User: What surface does this 94-residue minibinder cover on the probable Fe(2+)-trafficking protein from Myxococcota?

Target: MSERLVKCIKLGREAPGMDRPPFKGELGQRLYDNVSKEAWRQWLEHSKMLINEYRLDMTHPAHQKTWFAECEKYFFGEGSEVPKEFKPVGEGGEDQK

Starting binder: KLSKRERRLFKRLARYNLKLLEEVLEAEEKSEKAFKKKLDKVEDTINIGFHIFKAFLPDLFPKKGNGFSFFPDGDPTVETFRKMREFFKDFLKQ

In silico complex, binder last:
Amino acid sequence: MSERLVKCIKLGREAPGMDRPPFKGELGQRLYDNVSKEAWRQWLEHSKMLINEYRLDMTHPAHQKTWFAECEKYFFGEGSEVPKEFKPVGEGGEDQK
Amino acid sequence: KLSKRERRLFKRLARYNLKLLEEVLEAEEKSEKAFKKKLDKVEDTINIGFHIFKAFLPDLFPKKGNGFSFFPDGDPTVETFRKMREFFKDFLKQ
Repeated sequence: MSERLVKCIKLGREAPGMDRPPFKGELGQRLYDNVSKEAWRQWLEHSKMLINEYRLDMTHPAHQKTWFAECEKYFFGEGSEVPKEFKPVGEGGEDQK
Repeated sequence: KLSKRERRLFKRLARYNLKLLEEVLEAEEKSEKAFKKKLDKVEDTINIGFHIFKAFLPDLFPKKGNGFSFFPDGDPTVETFRKMREFFKDFLKQ
């Protein structure tokens, strides 16, 4: 299986892309198309500080929404487009696409 | 490796994901339609939980060369979710 390369917006070069979108929806697809595995790893490492600094509890939808907004900002800057909110079961899930 | 606050967060996150996984597997026992419907509602939440666990506790995750992957290229199978359930159950035993 050949390794898929993406023009990684964070690294500024071609690098191995993620095996699948990290989540569904427009932001997930945008990440899949533009972010390498290594850049995704860097975001996850960065997000550890955000979770601790903002005291995020990822079982809460509002905190998940914050995590998504910070993810979009990390890779794409302050984006004008916010992905549609997904809903965990604890807050009432909703199918997207 | 985790602070006390982080450990409490990850215990809550593990219980939350375990609940979702049990609901997915219960729906699967009813029908494939029920399984897919439930999974469409919660799959992203489950996947994000694993991403966060992997970021904080990467050594708890199997390497691809040593076993299974929680994130297949296509649709996850029932066995994928059974393995995820066992992962969170084992974490909570610690």

Advisor: Two binder helices and a loop cover a hydrophobic patch that includes the target's Phe23, Trp40, Leu44, Ile51, Met58 and Phe68, bordered by its charged Arg20, Lys24 and Asp57. All structures and outcomes here are computed predictions, with nothing measured in a lab.

User: What does I48M do in the binder's second helix?

Advisor: Predicted binding is stronger, and this candidate becomes the parent sequence. Isoleucine rests against target Phe68, while methionine also reaches Met58, Gln64 and Trp67. Its longer, flexible chain probably fills the hollow better. Binder Tyr16 also gains a hydrogen bond to target Gln64.

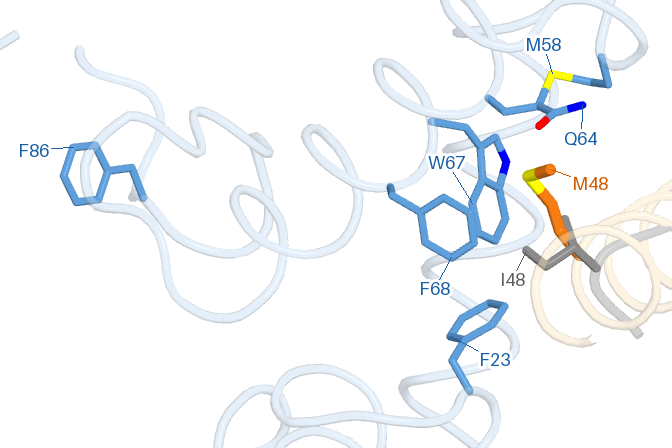
I48M with target Met58, Gln64, Trp67 and Phe68, showing the old side chain in gray, the new in orange and target residues in blue. Only one of the repeated predictions is pictured each time, with dashes for its possible hydrogen bonds; only those that persist from model to model count as bonds in the text.

User: And D75E, in the loop?

Advisor: Predicted binding is about the same, so the parent sequence stays. Aspartate only grazes target Arg20, and the longer glutamate finds no lasting partner.

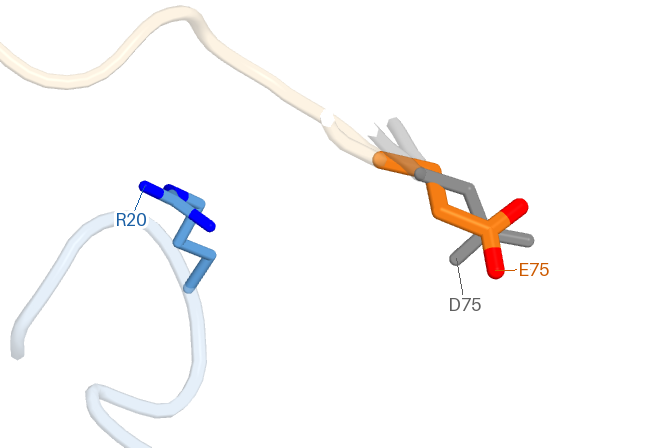
D75E near target Arg20.

User: What about E6T with D44Q, one in each helix?

Advisor: The candidate is level by the score and is set aside. Threonine loses the hydrogen bond to target Asn52. Glutamine, like aspartate, touches target Phe23 and hydrogen-bonds to the Lys24 backbone, suggesting that this bond needs no negative charge.

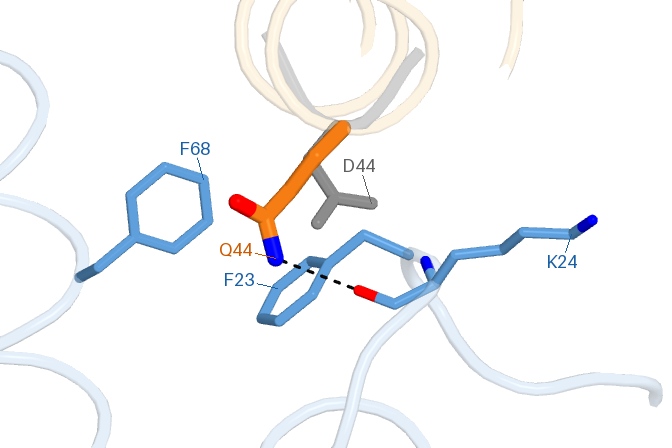
D44Q with target Phe23, Lys24 and Phe68.

User: How does R12K fare in the first helix?

Advisor: Predicted binding hardly moves, and arginine stays. Lysine preserves the salt bridge to target Asp57 and adds contact with Thr59, so either positive side chain seems to serve.

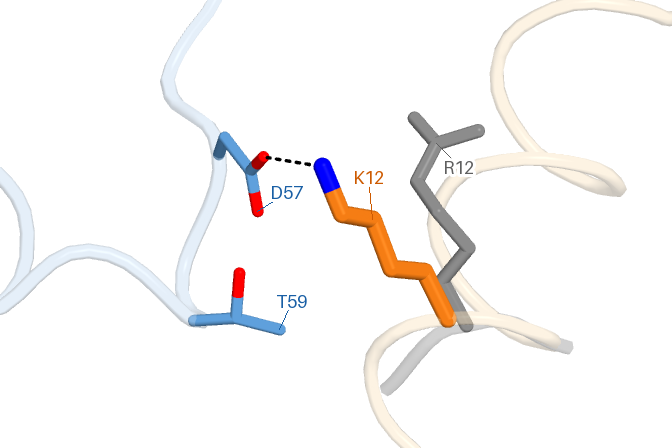
R12K with target Asp57 and Thr59.

User: And T45V with F56S, in the second helix?

Advisor: The pair ties by the score and is not kept. Threonine brushes target Gln64, whereas valine settles against Met58, Gln64 and Phe68. Serine trades phenylalanine's packing against target Lys48 and Ile51 for a hydrogen bond to Lys48. The binder shifts, and gains may offset losses.

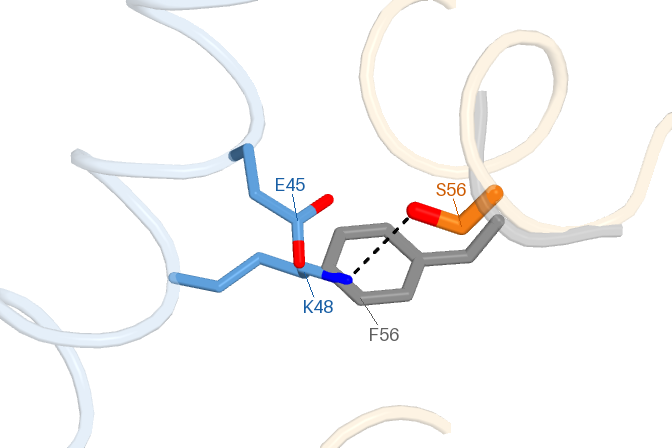
F56S with target Glu45 and Lys48, the old binder overlaid on the new pose.

User: What about N47D, I52T, F71Y and G74V together?

Advisor: Predicted binding is similar, leaving the parent sequence in place. In the second helix, aspartate still touches target Phe23, while the smaller, polar threonine largely lets go of Ile51, Met58 and Trp67. In the loop, tyrosine stays against target Arg20, but valine loses glycine's backbone hydrogen bond to it. New contacts from binder His51 to target Pro22 and Trp67 may compensate.

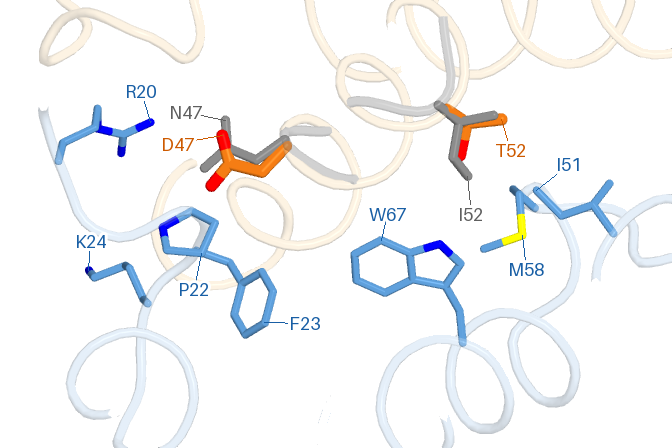
I52T and N47D with target Phe23, Ile51, Met58 and Trp67.

User: What does Y16F do in the first helix?

Advisor: It makes little difference by the score, so tyrosine remains. Removing the hydroxyl costs the hydrogen bond to target Gln64, but the ring keeps Thr59 and adds Val89 and Glu91. That bond appears dispensable.

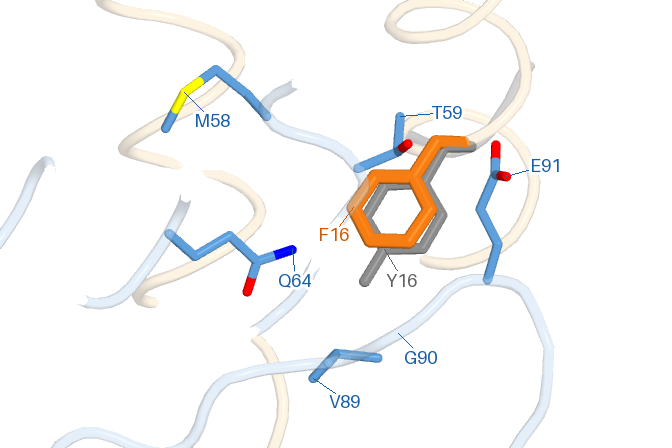
Y16F with target Thr59, Gln64, Val89 and Glu91, the old binder overlaid on the new pose.

User: And H51F with I52V, in the second helix?

Advisor: This candidate is superior by the score and becomes the parent sequence. Phenylalanine gives up histidine's hydrogen bond to target Trp40, but keeps the packing against Phe23, Trp40 and Leu44 and adds Pro22. Valine retains target Ile51, Met58 and Trp67. A nonpolar ring plausibly suits this greasy patch, though neither mutation is tested alone.

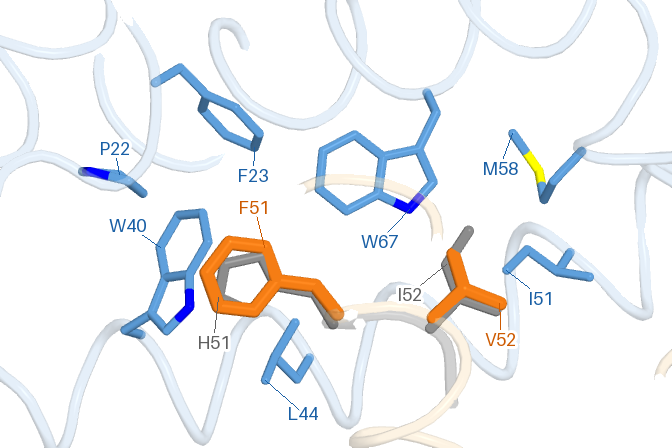
H51F and I52V with target Pro22, Phe23, Trp40, Ile51 and Met58, the old binder overlaid on the new pose.

User: What about R5D with D44K?

Advisor: Predicted binding is far weaker, and both are dropped. In the parent sequence, Arg5 lies near the like-charged target Arg55, and Asp44 bonds to the backbone of target Lys24. The new lysine might repel Lys24, but the binder cannot be placed reliably, so the cause is uncertain.

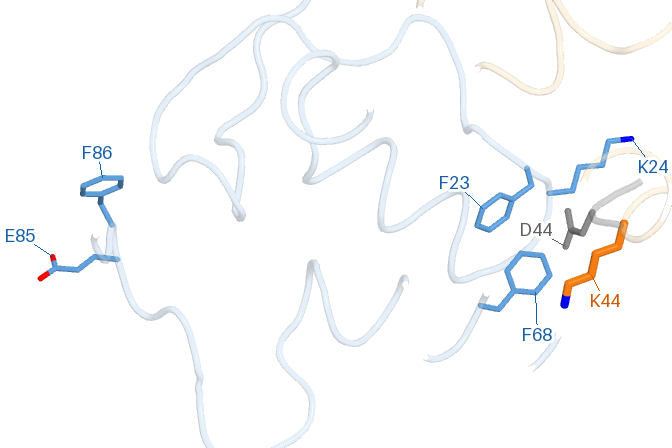
D44K with target Phe23, Lys24 and Phe86.

User: How do D75E and P76E fare in the loop?

Advisor: They come out even by the score, and neither is kept. Binder Glu75 again lacks a partner, while Glu76 replaces proline's packing against target Arg20 with a salt bridge. Such pairs often add little where water competes for the charges.

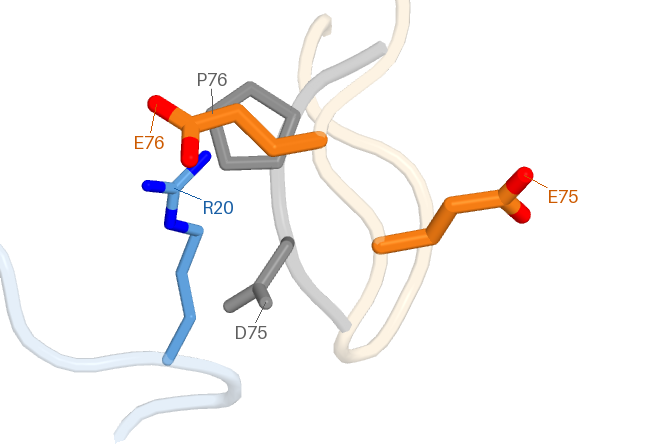
P76E and D75E near target Arg20.

User: And R12L with D40E?

Advisor: The candidate is far inferior by the score and is discarded. Leucine cannot make arginine's salt bridge to target Asp57, while binder Asp40, in the second helix, only skims target Lys24. The lost charge is a plausible cause, but the mutations come together and yield no dependable binding arrangement.

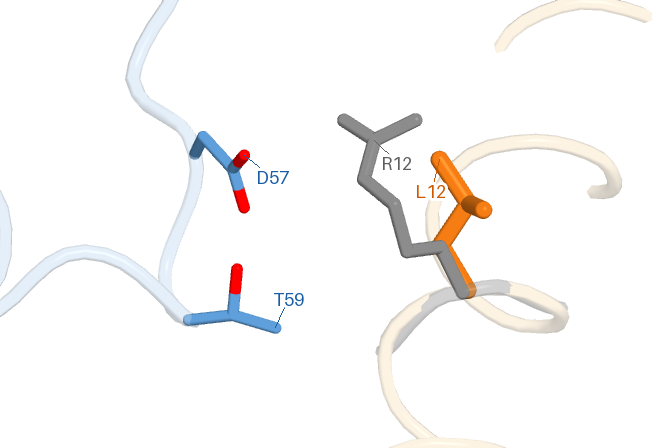
R12L with target Asp57 and Thr59.

User: What about L9Q, D44N, D73E and D75E?

Advisor: Together they give stronger predicted binding, and all four enter the parent sequence. Asparagine keeps target Phe23 and the Lys24 backbone bond, though it loses Phe86. Binder Glu73 no longer sits close to target Asp19, perhaps easing repulsion. Binder positions 9 and 75 make little or no contact before or after, while Gly74 gains a backbone hydrogen bond to target Arg20. No single mutation can take the credit.

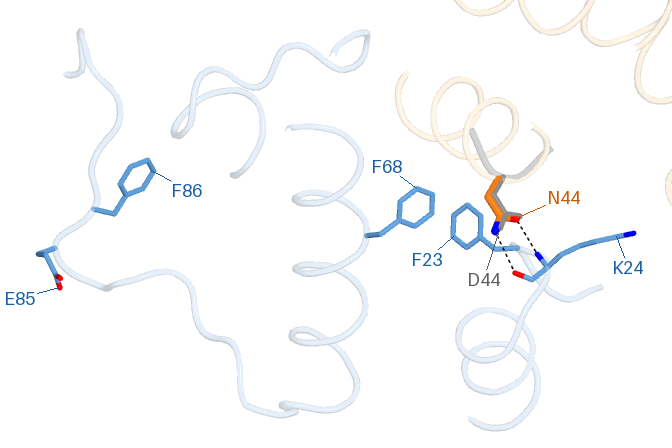
D44N with target Phe23, Lys24 and Phe86.

User: And L13A, Y16Q, F70W and P72R?

Advisor: Predicted binding is much weaker, so the parent sequence stands. No trustworthy placement emerges. The first helix loses the leucine lying against target Met58 and the ring lying against Thr59, which may undermine its grip. The two loop positions have little contact beforehand, but their mutations could also contribute.

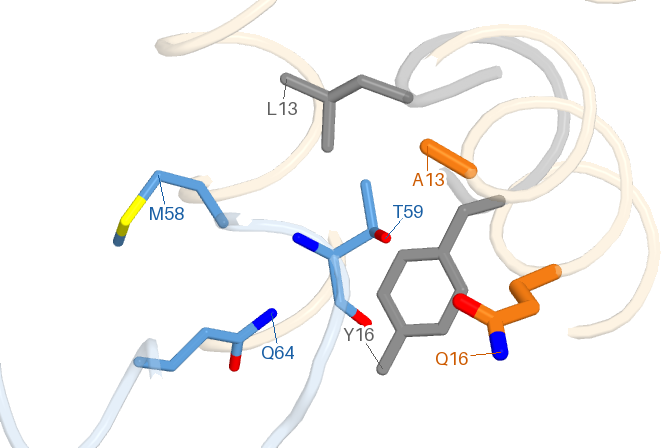
Y16Q and L13A with target Met58, Thr59 and Gln64.

User: What happens with F51L, A55G, F56L and F68A?

Advisor: By the score this candidate is far inferior, and it is dropped. Binder Leu51 loses target Pro22, Trp40 and Trp67, Leu56 loses target Asn52, and Gly55 only brushes the surface at target Leu44 and Lys48. Binder position 68 has no stable contact either way. Smaller side chains probably leave the patch underfilled, and glycine may loosen the helix.

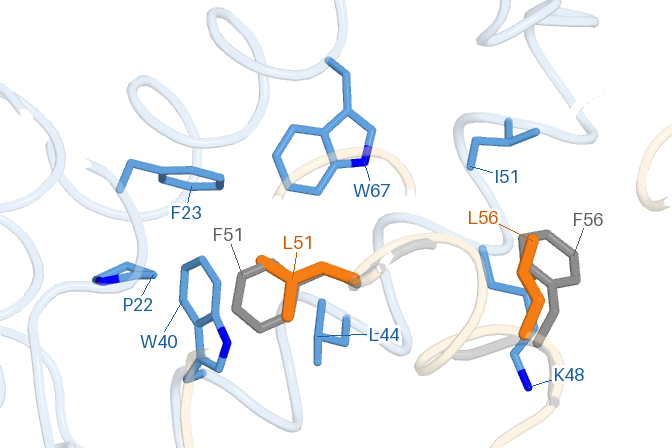
F51L and F56L with target Pro22, Trp40, Lys48, Ile51 and Trp67.

User: And F68Y alone, in the binder's loop?

Advisor: Predicted binding is essentially unchanged, so phenylalanine stays. Neither ring holds a steady target contact in this comparison.

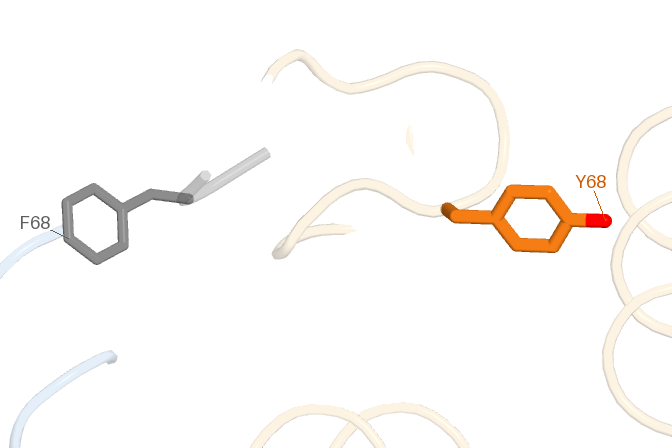
F68Y, the old binder overlaid on the new pose, with no target residue near enough to draw.

User: What about R12H, L13W, T45L and M48N?

Advisor: Much weaker predicted binding results, and none is carried forward. The binder sits differently. Its His12 and Trp13 hydrogen-bond to target Asp57, but the salt bridge is gone. Binder Leu45 reaches target Pro61, while Asn48 loses methionine's hold on target Met58 and Trp67. A short polar amide probably suits that hollow poorly, though its effect is not isolated.

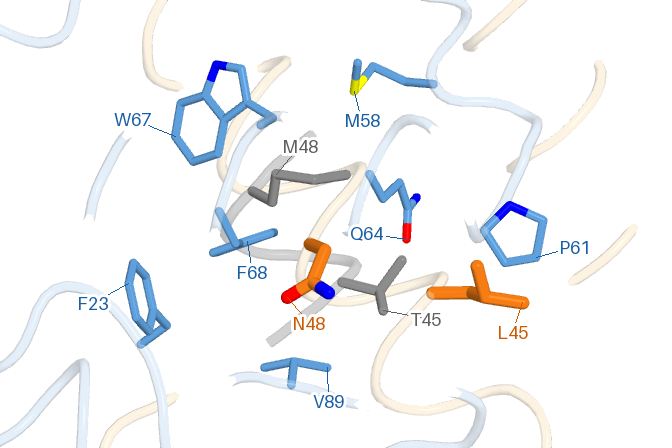
M48N and T45L with target Met58, Pro61, Gln64, Trp67 and Phe68.

User: And F10L with E73K?

Advisor: Predicted binding is stronger, and both join the parent sequence. Neither the helix position nor the loop position steadily touches the target, before or after. Elsewhere, binder Glu6 gains a hydrogen bond to target Asn52, and Ala55 loses target Lys48. These contacts do not clearly explain the gain.

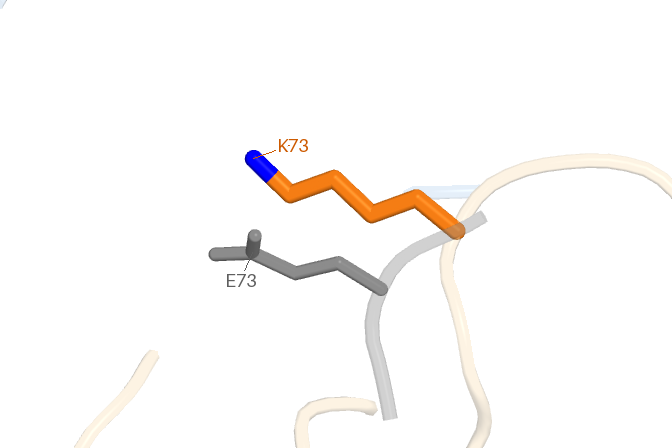
E73K, with no target residue near enough to draw.

User: Which design is best overall, and what does this target want?

Advisor: That last candidate is best, far superior to the start by the score. It carries L9Q, F10L, D44N, I48M, H51F, I52V, D73K and D75E.

Final binder: KLSKRERRQLKRLARYNLKLLEEVLEAEEKSEKAFKKKLDKVENTINMGFFVFKAFLPDLFPKKGNGFSFFPKGEPTVETFRKMREFFKDFLKQ

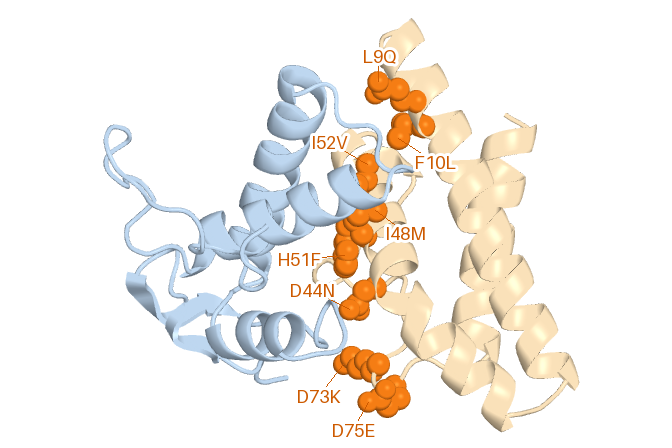
The final complex, with the target pale blue, the binder pale orange and side chains that differ from the start as orange spheres.

The predictions favor a well-filled hydrophobic face on the binder's second helix: methionine at 48 against target Met58, Trp67 and Phe68, phenylalanine at 51 against target Pro22, Phe23 and Trp40, and support from binder Val52, Ala55 and Phe56. Only methionine's benefit is shown in isolation.

On the first helix, they favor a positive residue at 12 for target Asp57, leucine at 13 for target Met58 and an aromatic ring at 16 for target Thr59. At the rim, aspartate or an amide at binder position 44 holds the target's Lys24 backbone.

They disfavor combinations that shrink the central side chains, make binder position 48 polar, remove the charge at 12 or put lysine at 44, although each warning comes from grouped mutations. Extra negative charge near target Arg20 brings no predicted benefit.